Q: What is the target?

A: It is a nonstructural protein from Dulem virus 194, or possibly one domain of it. The binder is a nanobody.

Q: The target sequence is: MSNLYVFRDTVSGNTGDVFQAANDAVMRRSCTRSLASASPEIAHDTVVLCIGTLEFDVDNVPIVRSSPPRIALSGSSPDVDLVRDQLMREANRYLFNDGGVDDEA

The starting nanobody is: QVQLQESGGGLVQAGGSLRLSCAASGNFLILYLMGWYRQAPGKEREFVAAINYDGNTKYADSVKGRFTISRDNAKNTVYLQMNSLKPEDTAVYYCASILDGYWGQGTQVTVSS

In silico complex, binder last:
């Protein structure tokens, strides 16, 4: 069983393609990374909605069950800023690894 | 998905200058670490320069003082200003989004003596 999600632009009301993740925690890990790669203005206007579940019957046939949309992640979440800082630190490690690193050579 | 497009390559006399551009397009466009690499015929691809989103830079020793990497975050474009060009700078120059592993198709720079 997995949850079904869409990105939604809260300004235009537009939604993206449906995607699945095992649960909200898995979704948030992936989508927070994606939102951290967006500009802060775009991320602020973006949410991830949970719109239902994907389940399997006794014959392993997929069944989609819709639910009222709920916000499962906001692009204004402080966690997006944390991931931006982590990506910046990774970039800085590449540039300045061991203090200007072997690039001083 | 991000696409990188280089431009500005060409033929130039030794001692001359060129400016390469790399325009990035796609959804969600903050590219935290951008760079330039080059590959001459029969040689391994080598690092030239890198720049993070804040504008901090790193250069290969062979280009320090002659090349300048810069970026315009509003345009999602990275530049390489190449001055005092030498024949050994002749190569295909590639733009890269280093943390994400995206590469451009390359642009030829040829420096004649």
């Amino acid at each position: 069983m997995s949850n079904l999600y869409v990105f939604r632009d809260t300004v235009s009301g537009n939604t993206g393609d449906v995607f699945q993740a095992a649960n909200d925690a898995v979704m948030r890990r992936s989508c927070t990374r994606s939102l951290a790669s967006a500009s802060p203005e775009i991320a602020h206007d973006t949410v991830v909605l949970c719109i239902g579940t994907l389940e399997f019957d006794v014959d392993n046939v997929p069944i989609v069950r819709s639910s009222p949309p709920r916000i499962a992640l906001s692009g204004s979440s402080p966690d997006v800023d944390l991931v931006r800082d982590q990506l910046m630190r990774e970039a800085n490690r590449y540039l300045f690894n061991d203090g200007g690193v072997d690039d001083e050579a | 998905q991000v696409q990188l497009q280089e431009s500005g390559g060409g033929l130039v006399q030794a001692g001359g200058s060129l400016r390469l551009s790399c325009a990035a397009s796609g959804n969600f466009l903050i590219l935290y670490l951008m760079g330039w690499y080059r590959q001459a015929p029969g040689k391994e691809r080598e690092f030239v320069a890198a720049i993070n989103y804040d504008g901090n830079t790193k250069y290969a020793d062979s280009v320090k003082g002659r090349f300048t990497i810069s970026r315009d975050n509003a345009k999602n474009t990275v530049y390489l200003q190449m001055n005092s060009l030498k024949p050994e700078d002749t190569a295909v120059y590639y733009c890269a989004s280093i943390l994400d592993g995206y590469w451009g198709q390359g642009t030829q720079v040829t420096v004649s003596s």

Where do they meet?

A: All structures and binding outcomes here are computed, not measured. Numbering runs sequentially along each chain, without an antibody scheme. The nanobody's CDR1 loop lies against the target's Ser37, Ala38 and Ile42, and all three CDRs reach a helical stretch running from the target's Leu87 to Phe96. This design is the first reference for comparison.

Q: What happens with valine in place of Tyr32, in CDR1?

A: It is predicted to diminish binding. The tyrosine hydrogen-bonds to the backbone of the target's Ala36 and rests against Arg84, Leu87 and Met88. Valine is probably too short to span that surface, and the mutant cannot be placed reliably.

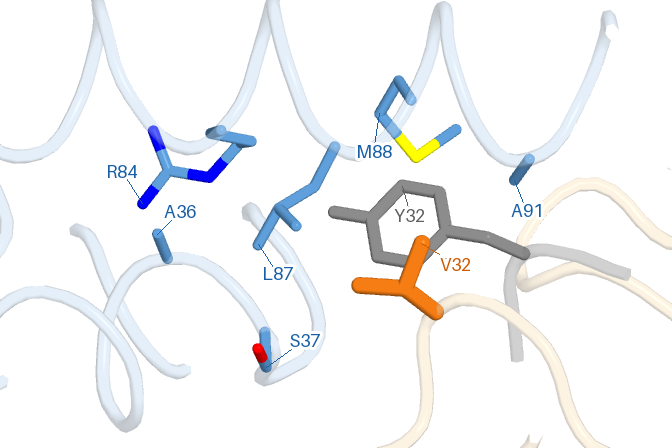
Valine in place of Tyr32 near the target's Ala36, Leu87 and Met88, with the old side chain gray, the new one orange and target residues blue. In every panel, a dashed line is a polar contact in that particular model; the discussion ignores those that don't recur across predictions.

Q: And aspartate in place of Asn56, in CDR2?

A: This mutant is predicted to bind more tightly and becomes the reference. Either residue lies against the target's Phe96, so the local contact does not explain the gain. The pose shifts, however: the binder's Phe28 reaches the target's Arg8, Asp9 and Asn14, while its Ile30 leaves Ser37 and Ala38.

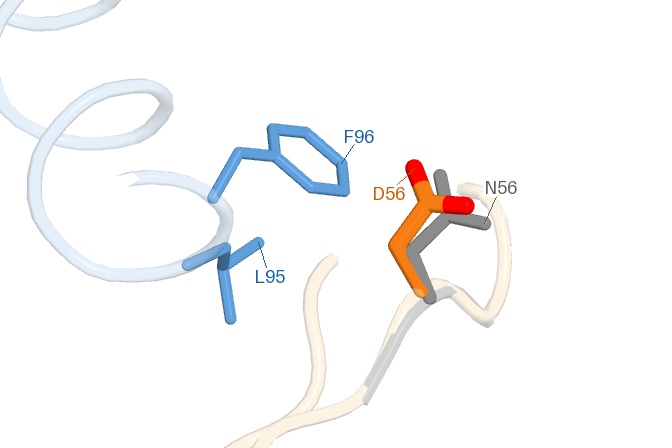
Aspartate in place of Asn56 beside the target's Leu95 and Phe96, with the old binder laid onto the new pose.

Q: What about serine in place of Asp100, in CDR3?

A: It is predicted to boost binding, and the reference now carries both Asp56 and Ser100. The aspartate began in a salt bridge with the target's Arg33, but after the shift it simply lies against Ser37. Serine only grazes both, and shedding an unpaired charge may help. The binder's Gln1 also gains the target's Phe19 and Cys31, and its Asn27 gains Phe7.

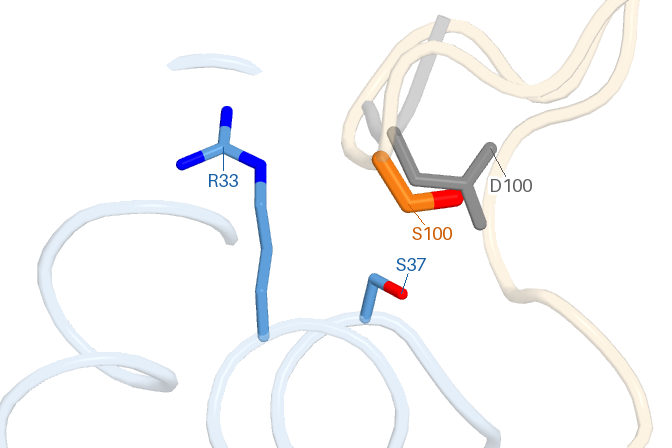
Serine in place of Asp100 near the target's Arg33 and Ser37.

Q: Suppose valine in place of Tyr32 comes with histidine in place of Lys58, in CDR2?

A: The pair is predicted to diminish binding sharply. In the reference, Tyr32 makes a backbone hydrogen bond with the target's Ser37 and covers Met88 and Ala91, while Lys58 bonds to the backbone of Tyr94 and lies along Leu95. No dependable pose emerges for the mutant. Valine was unfavorable in the starting design too, but histidine's share is unknown.

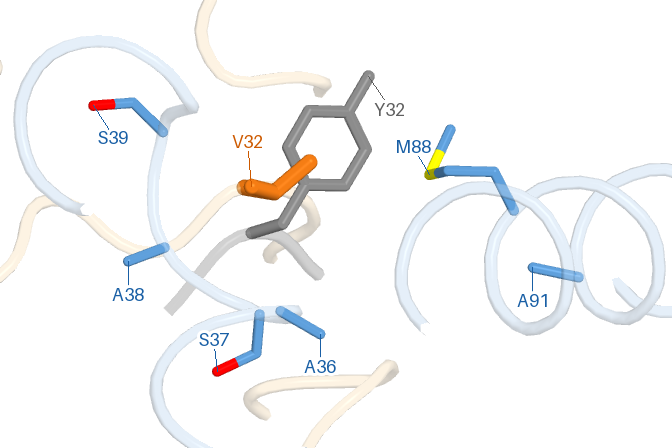
Valine in place of Tyr32 near the target's Ser37, Met88 and Ala91.

Q: How does proline in place of Leu29, in CDR1, fare?

A: The mutant is predicted to bind far more weakly. Leucine fills a largely nonpolar pocket formed by the target's Phe7, Leu35, Ala38, Ala43 and Thr46, whereas proline keeps no lasting contact. The binder's Phe28 moves toward Leu35 and Ala38, and its Gln1 loses Phe7, Phe19 and Cys31. Proline likely lacks the reach and constrains the loop.

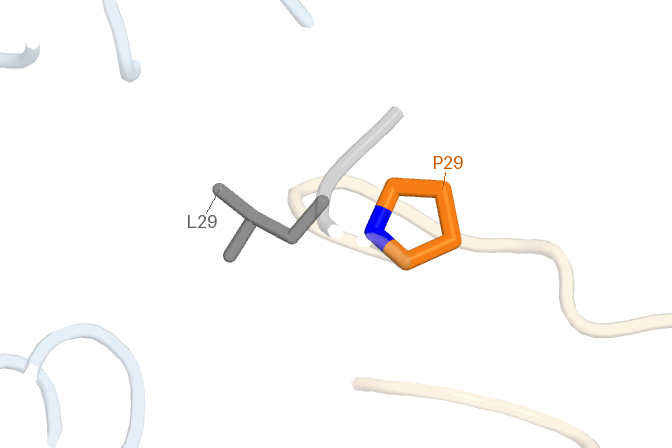
Proline in place of Leu29, with the old binder laid onto the new pose and no target residue close enough to draw.

Q: What does aspartate in place of Tyr32 do?

A: It is predicted to diminish binding greatly. Aspartate keeps the backbone bond to the target's Ser37, touches Ala38 and Ser39, and forms a salt bridge with Arg84. But it gives up Met88 and Ala91, and the binder's Gln1 again loses contacts. A new charge pair apparently cannot repay those losses.

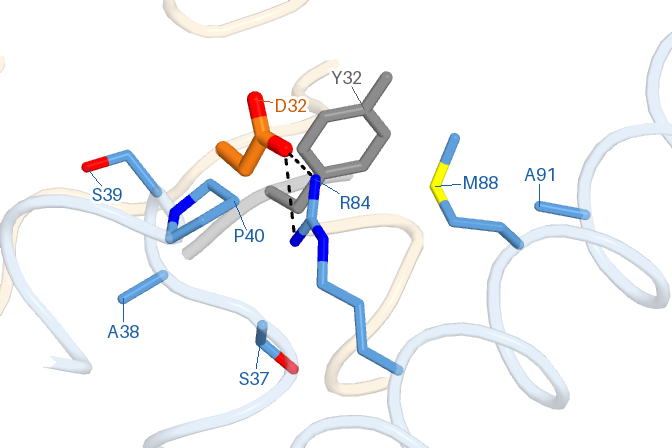
Aspartate in place of Tyr32 among the target's Ser37, Arg84, Met88 and Ala91.

Q: How about glutamate in place of Phe28 with tyrosine in place of Leu31, both in CDR1?

A: Together they are predicted to bind much more weakly. Phe28 nestles among the target's Phe7, Arg8, Asp9, Asn14, Thr15, Ile42 and Thr46, while Leu31 touches Ala38. The mutant's position is uncertain. Trading an enclosed ring for a charge is a plausible cause, though the bulkier tyrosine could contribute.

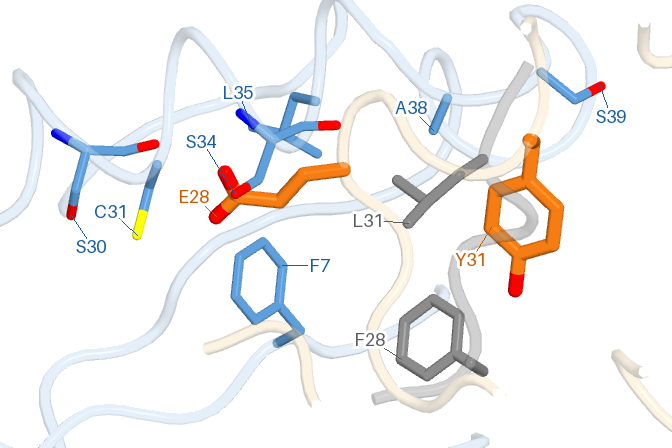
Glutamate in place of Phe28 and tyrosine in place of Leu31, laid onto the earlier pose near the target's Phe7, Leu35 and Ala38.

Q: And phenylalanine in place of Tyr32?

A: This is predicted to diminish binding severely, leaving no trustworthy pose. Only the hydroxyl is removed, so a ring alone seems insufficient. Tyrosine's hydrogen bond to the target's Ser37 uses its backbone, so the reference contacts do not explain why the hydroxyl matters.

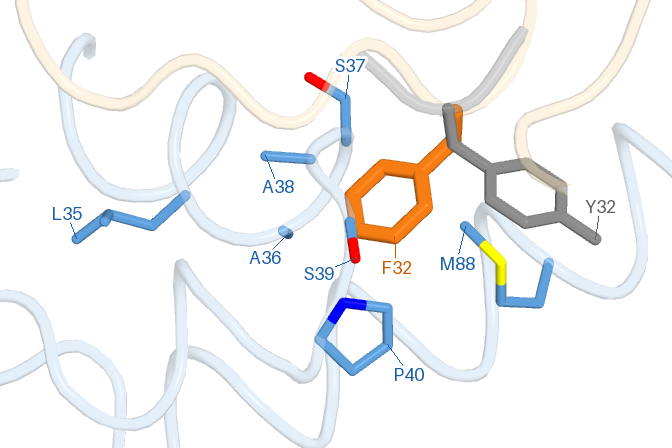
Phenylalanine in place of Tyr32, laid onto the earlier pose near the target's Ser37 and Met88.

Q: What about proline in place of Thr57, in CDR2, with tryptophan in place of Tyr102, in CDR3?

A: The mutant is predicted to bind more weakly. Threonine only brushes the target's Leu95, and proline makes no consistent contact. Tryptophan still touches the target's Ser34 but lacks tyrosine's hydrogen bond to it. Elsewhere some contacts form and others lapse, including that of the binder's Tyr32 with Ala91. Either mutation could be responsible.

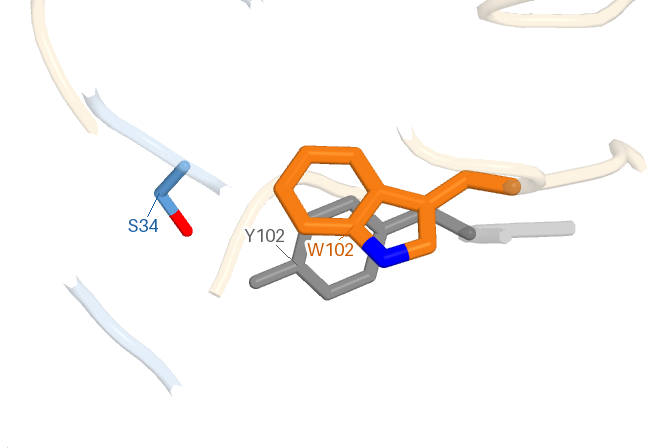
Tryptophan in place of Tyr102 beside the target's Ser34.

Q: Take tryptophan in place of Tyr32 with tyrosine in place of Leu33, its CDR1 neighbor. What follows?

A: They are predicted to diminish binding. Tryptophan keeps the target's Ser37 and Met88, but exchanges Ala91 for Ser39 and Pro40. Leu33 sits against the target's Ala91, Tyr94 and Leu95; tyrosine keeps Ala91, reaches Met88 and Phe96, and hydrogen-bonds to Asn92. The binder's framework residues Tyr37 and Phe47 both lose the target's Tyr94, suggesting that the larger rings together unseat this face.

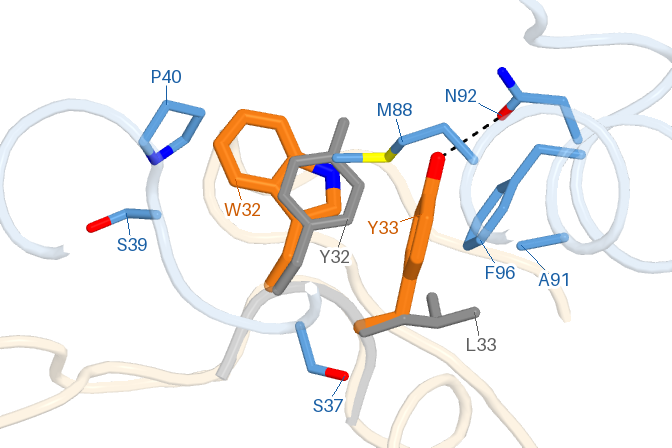
Tryptophan in place of Tyr32 and tyrosine in place of Leu33 near the target's Met88, Ala91 and Asn92.

Q: And phenylalanine in place of Leu29 with valine in place of Ile30, also in CDR1?

A: This mutant is predicted to bind far more weakly. Phenylalanine keeps the target's Phe7 and Ala38 and touches Ile42, but misses Leu35, Ala43 and Thr46. Valine preserves isoleucine's backbone bond with Ser39 while losing Ile42. The binder's Gly26 also loses its backbone bond to the target's Asp17. The loop seems to fit less well, though the two effects cannot be separated.

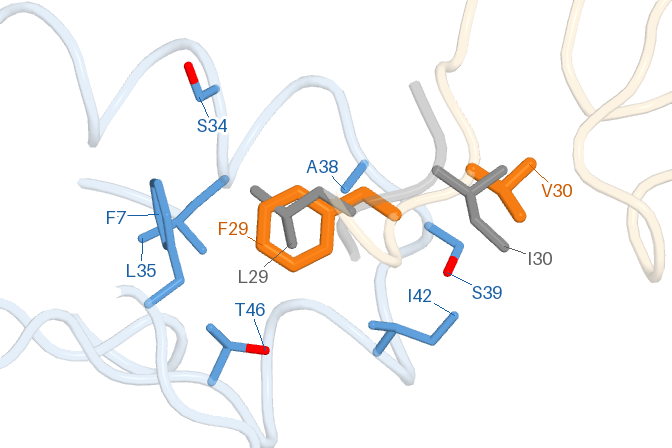
Phenylalanine in place of Leu29 and valine in place of Ile30 near the target's Phe7, Ser39 and Ile42.

Q: What does methionine in place of Phe28 do?

A: It is predicted to diminish binding steeply. Of the ring's many partners on the target, methionine retains only Phe7, and the binder's Gln1 and Leu29 lose contacts too. Being nonpolar is apparently not enough; the site seems to suit a broad, flat side chain.

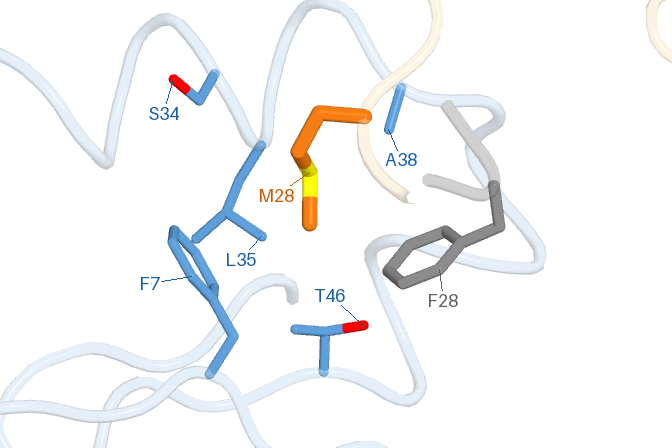
Methionine in place of Phe28 near the target's Phe7, Leu35 and Thr46, with the old binder laid onto the new pose.

Q: How does isoleucine in place of Asn27, in CDR1, fare?

A: The mutant is predicted to bind much more weakly and has no reliable placement. Asparagine merely lies against the target's Phe7, which does not account for so large an effect. It may support a loop shape that branched isoleucine adopts poorly.

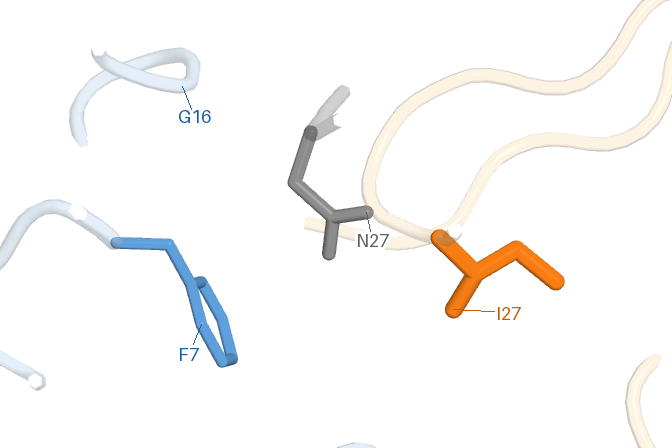
Isoleucine in place of Asn27, laid onto the earlier pose near the target's Phe7 and Gly16.

Q: And asparagine in place of Leu99, in CDR3?

A: It is predicted to diminish binding strongly. The backbone hydrogen bond to the target's Arg33 survives, but leucine's packing against Leu87, Glu90 and Ala91 disappears. The binder's Gln1 also loses its hydrogen bonds to the target's Ser30 and Ser34. A polar amide probably suits this largely nonpolar helix surface poorly.

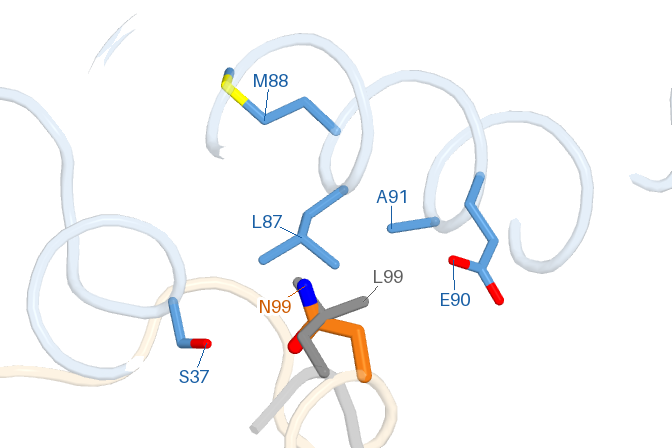
Asparagine in place of Leu99 near the target's Leu87, Glu90 and Ala91.

Q: What about proline in place of Leu31 with isoleucine in place of Tyr59, in CDR2?

A: The pair is predicted to boost binding, and both join the reference. Leucine rests on the target's Ala38, whereas proline only skims Ser37 and Ala38. Neither residue at position 59 holds a contact. The binder's Gln1 loses the target's Cys31 and its Tyr102 loses the bond to Ser34, so contacts do not explain the gain. Proline might steady CDR1, but neither mutation can be credited alone.

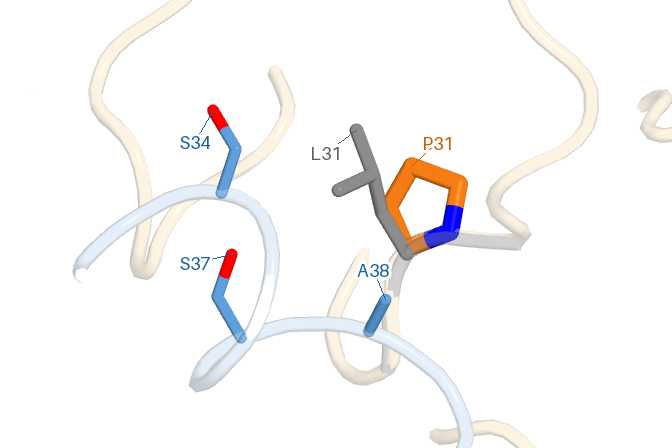
Proline in place of Leu31 near the target's Ser34, Ser37 and Ala38.

Q: And serine in place of Tyr53, in CDR2, with asparagine in place of Tyr102?

A: This mutant is predicted to bind more weakly. Tyr53 lies against the target's Ser39, which serine hardly reaches, and asparagine drops Tyr102's light touch on Ser34. The pose shifts, bringing the binder's Tyr32 onto the target's Ala38, Ser39 and Pro40, while its Gln1 and Gly26 lose hydrogen bonds. One or both rings may help hold the orientation.

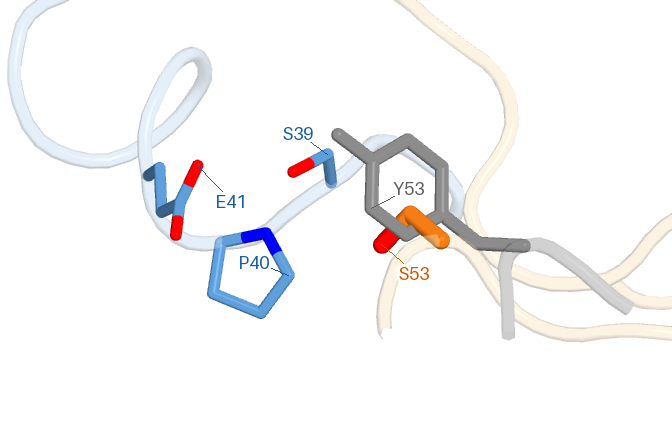
Serine in place of Tyr53 near the target's Ser39, Pro40 and Glu41.

Q: What happens with isoleucine in place of Leu29?

A: It is predicted to diminish binding drastically. Leucine contacts the target's Phe7, Ser34, Leu35, Ala38, Ala43 and Thr46, while isoleucine keeps only Phe7. The two are equally large but branch at different points. Taken with the proline and phenylalanine mutants, this suggests a pocket that selects for leucine's shape.

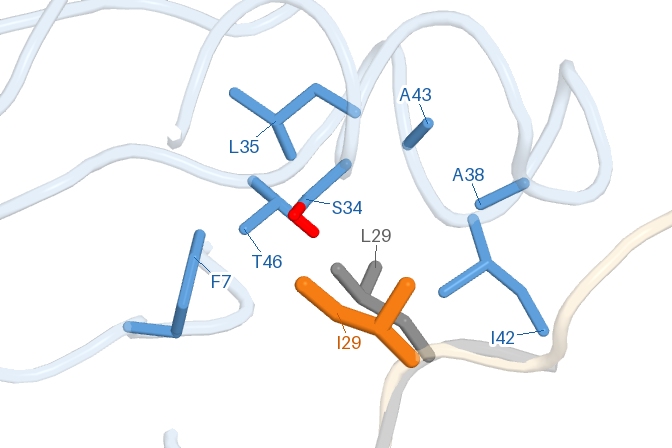
Isoleucine in place of Leu29 near the target's Phe7, Leu35, Ala43 and Thr46.

Q: Which design comes out best overall?

A: The one carrying Pro31, Asp56, Ile59 and Ser100. It has a confidently modelled interface and is predicted to bind far more tightly than the start.

Its sequence is: QVQLQESGGGLVQAGGSLRLSCAASGNFLIPYLMGWYRQAPGKEREFVAAINYDGDTKIADSVKGRFTISRDNAKNTVYLQMNSLKPEDTAVYYCASILSGYWGQGTQVTVSS

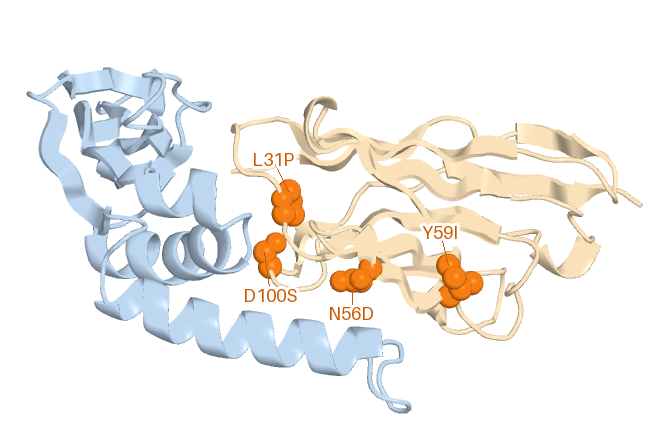
The whole final complex, with the target pale blue, the binder pale orange and side chains that differ from the start as orange spheres.

Q: What does this target want from a binder?

A: The predictions favor a closely fitted CDR1: asparagine at 27, phenylalanine at 28 between the target's Phe7 and Ile42, leucine at 29 in the pocket by Leu35, and tyrosine at 32 against Met88 and Ala91. Backbone bonds from the binder's Gly26, Ile30 and Tyr32 fasten this loop to the target's Asp17, Ser39 and Ser37.

Along the target's helix from Leu87 to Leu95, they favor nonpolar packing from the binder's Leu33, Ile98 and Leu99, with its Tyr37 and Phe47 meeting the target's Tyr94. At the margins they favor aspartate at 56, small neutral serine at 100, and Pro31 together with Ile59.

They disfavor even conservative swaps at the binder's positions 28, 29 and 32, isoleucine at 27, a polar amide at 99, enlarging 32 and 33 together, and giving up close packing for a salt bridge.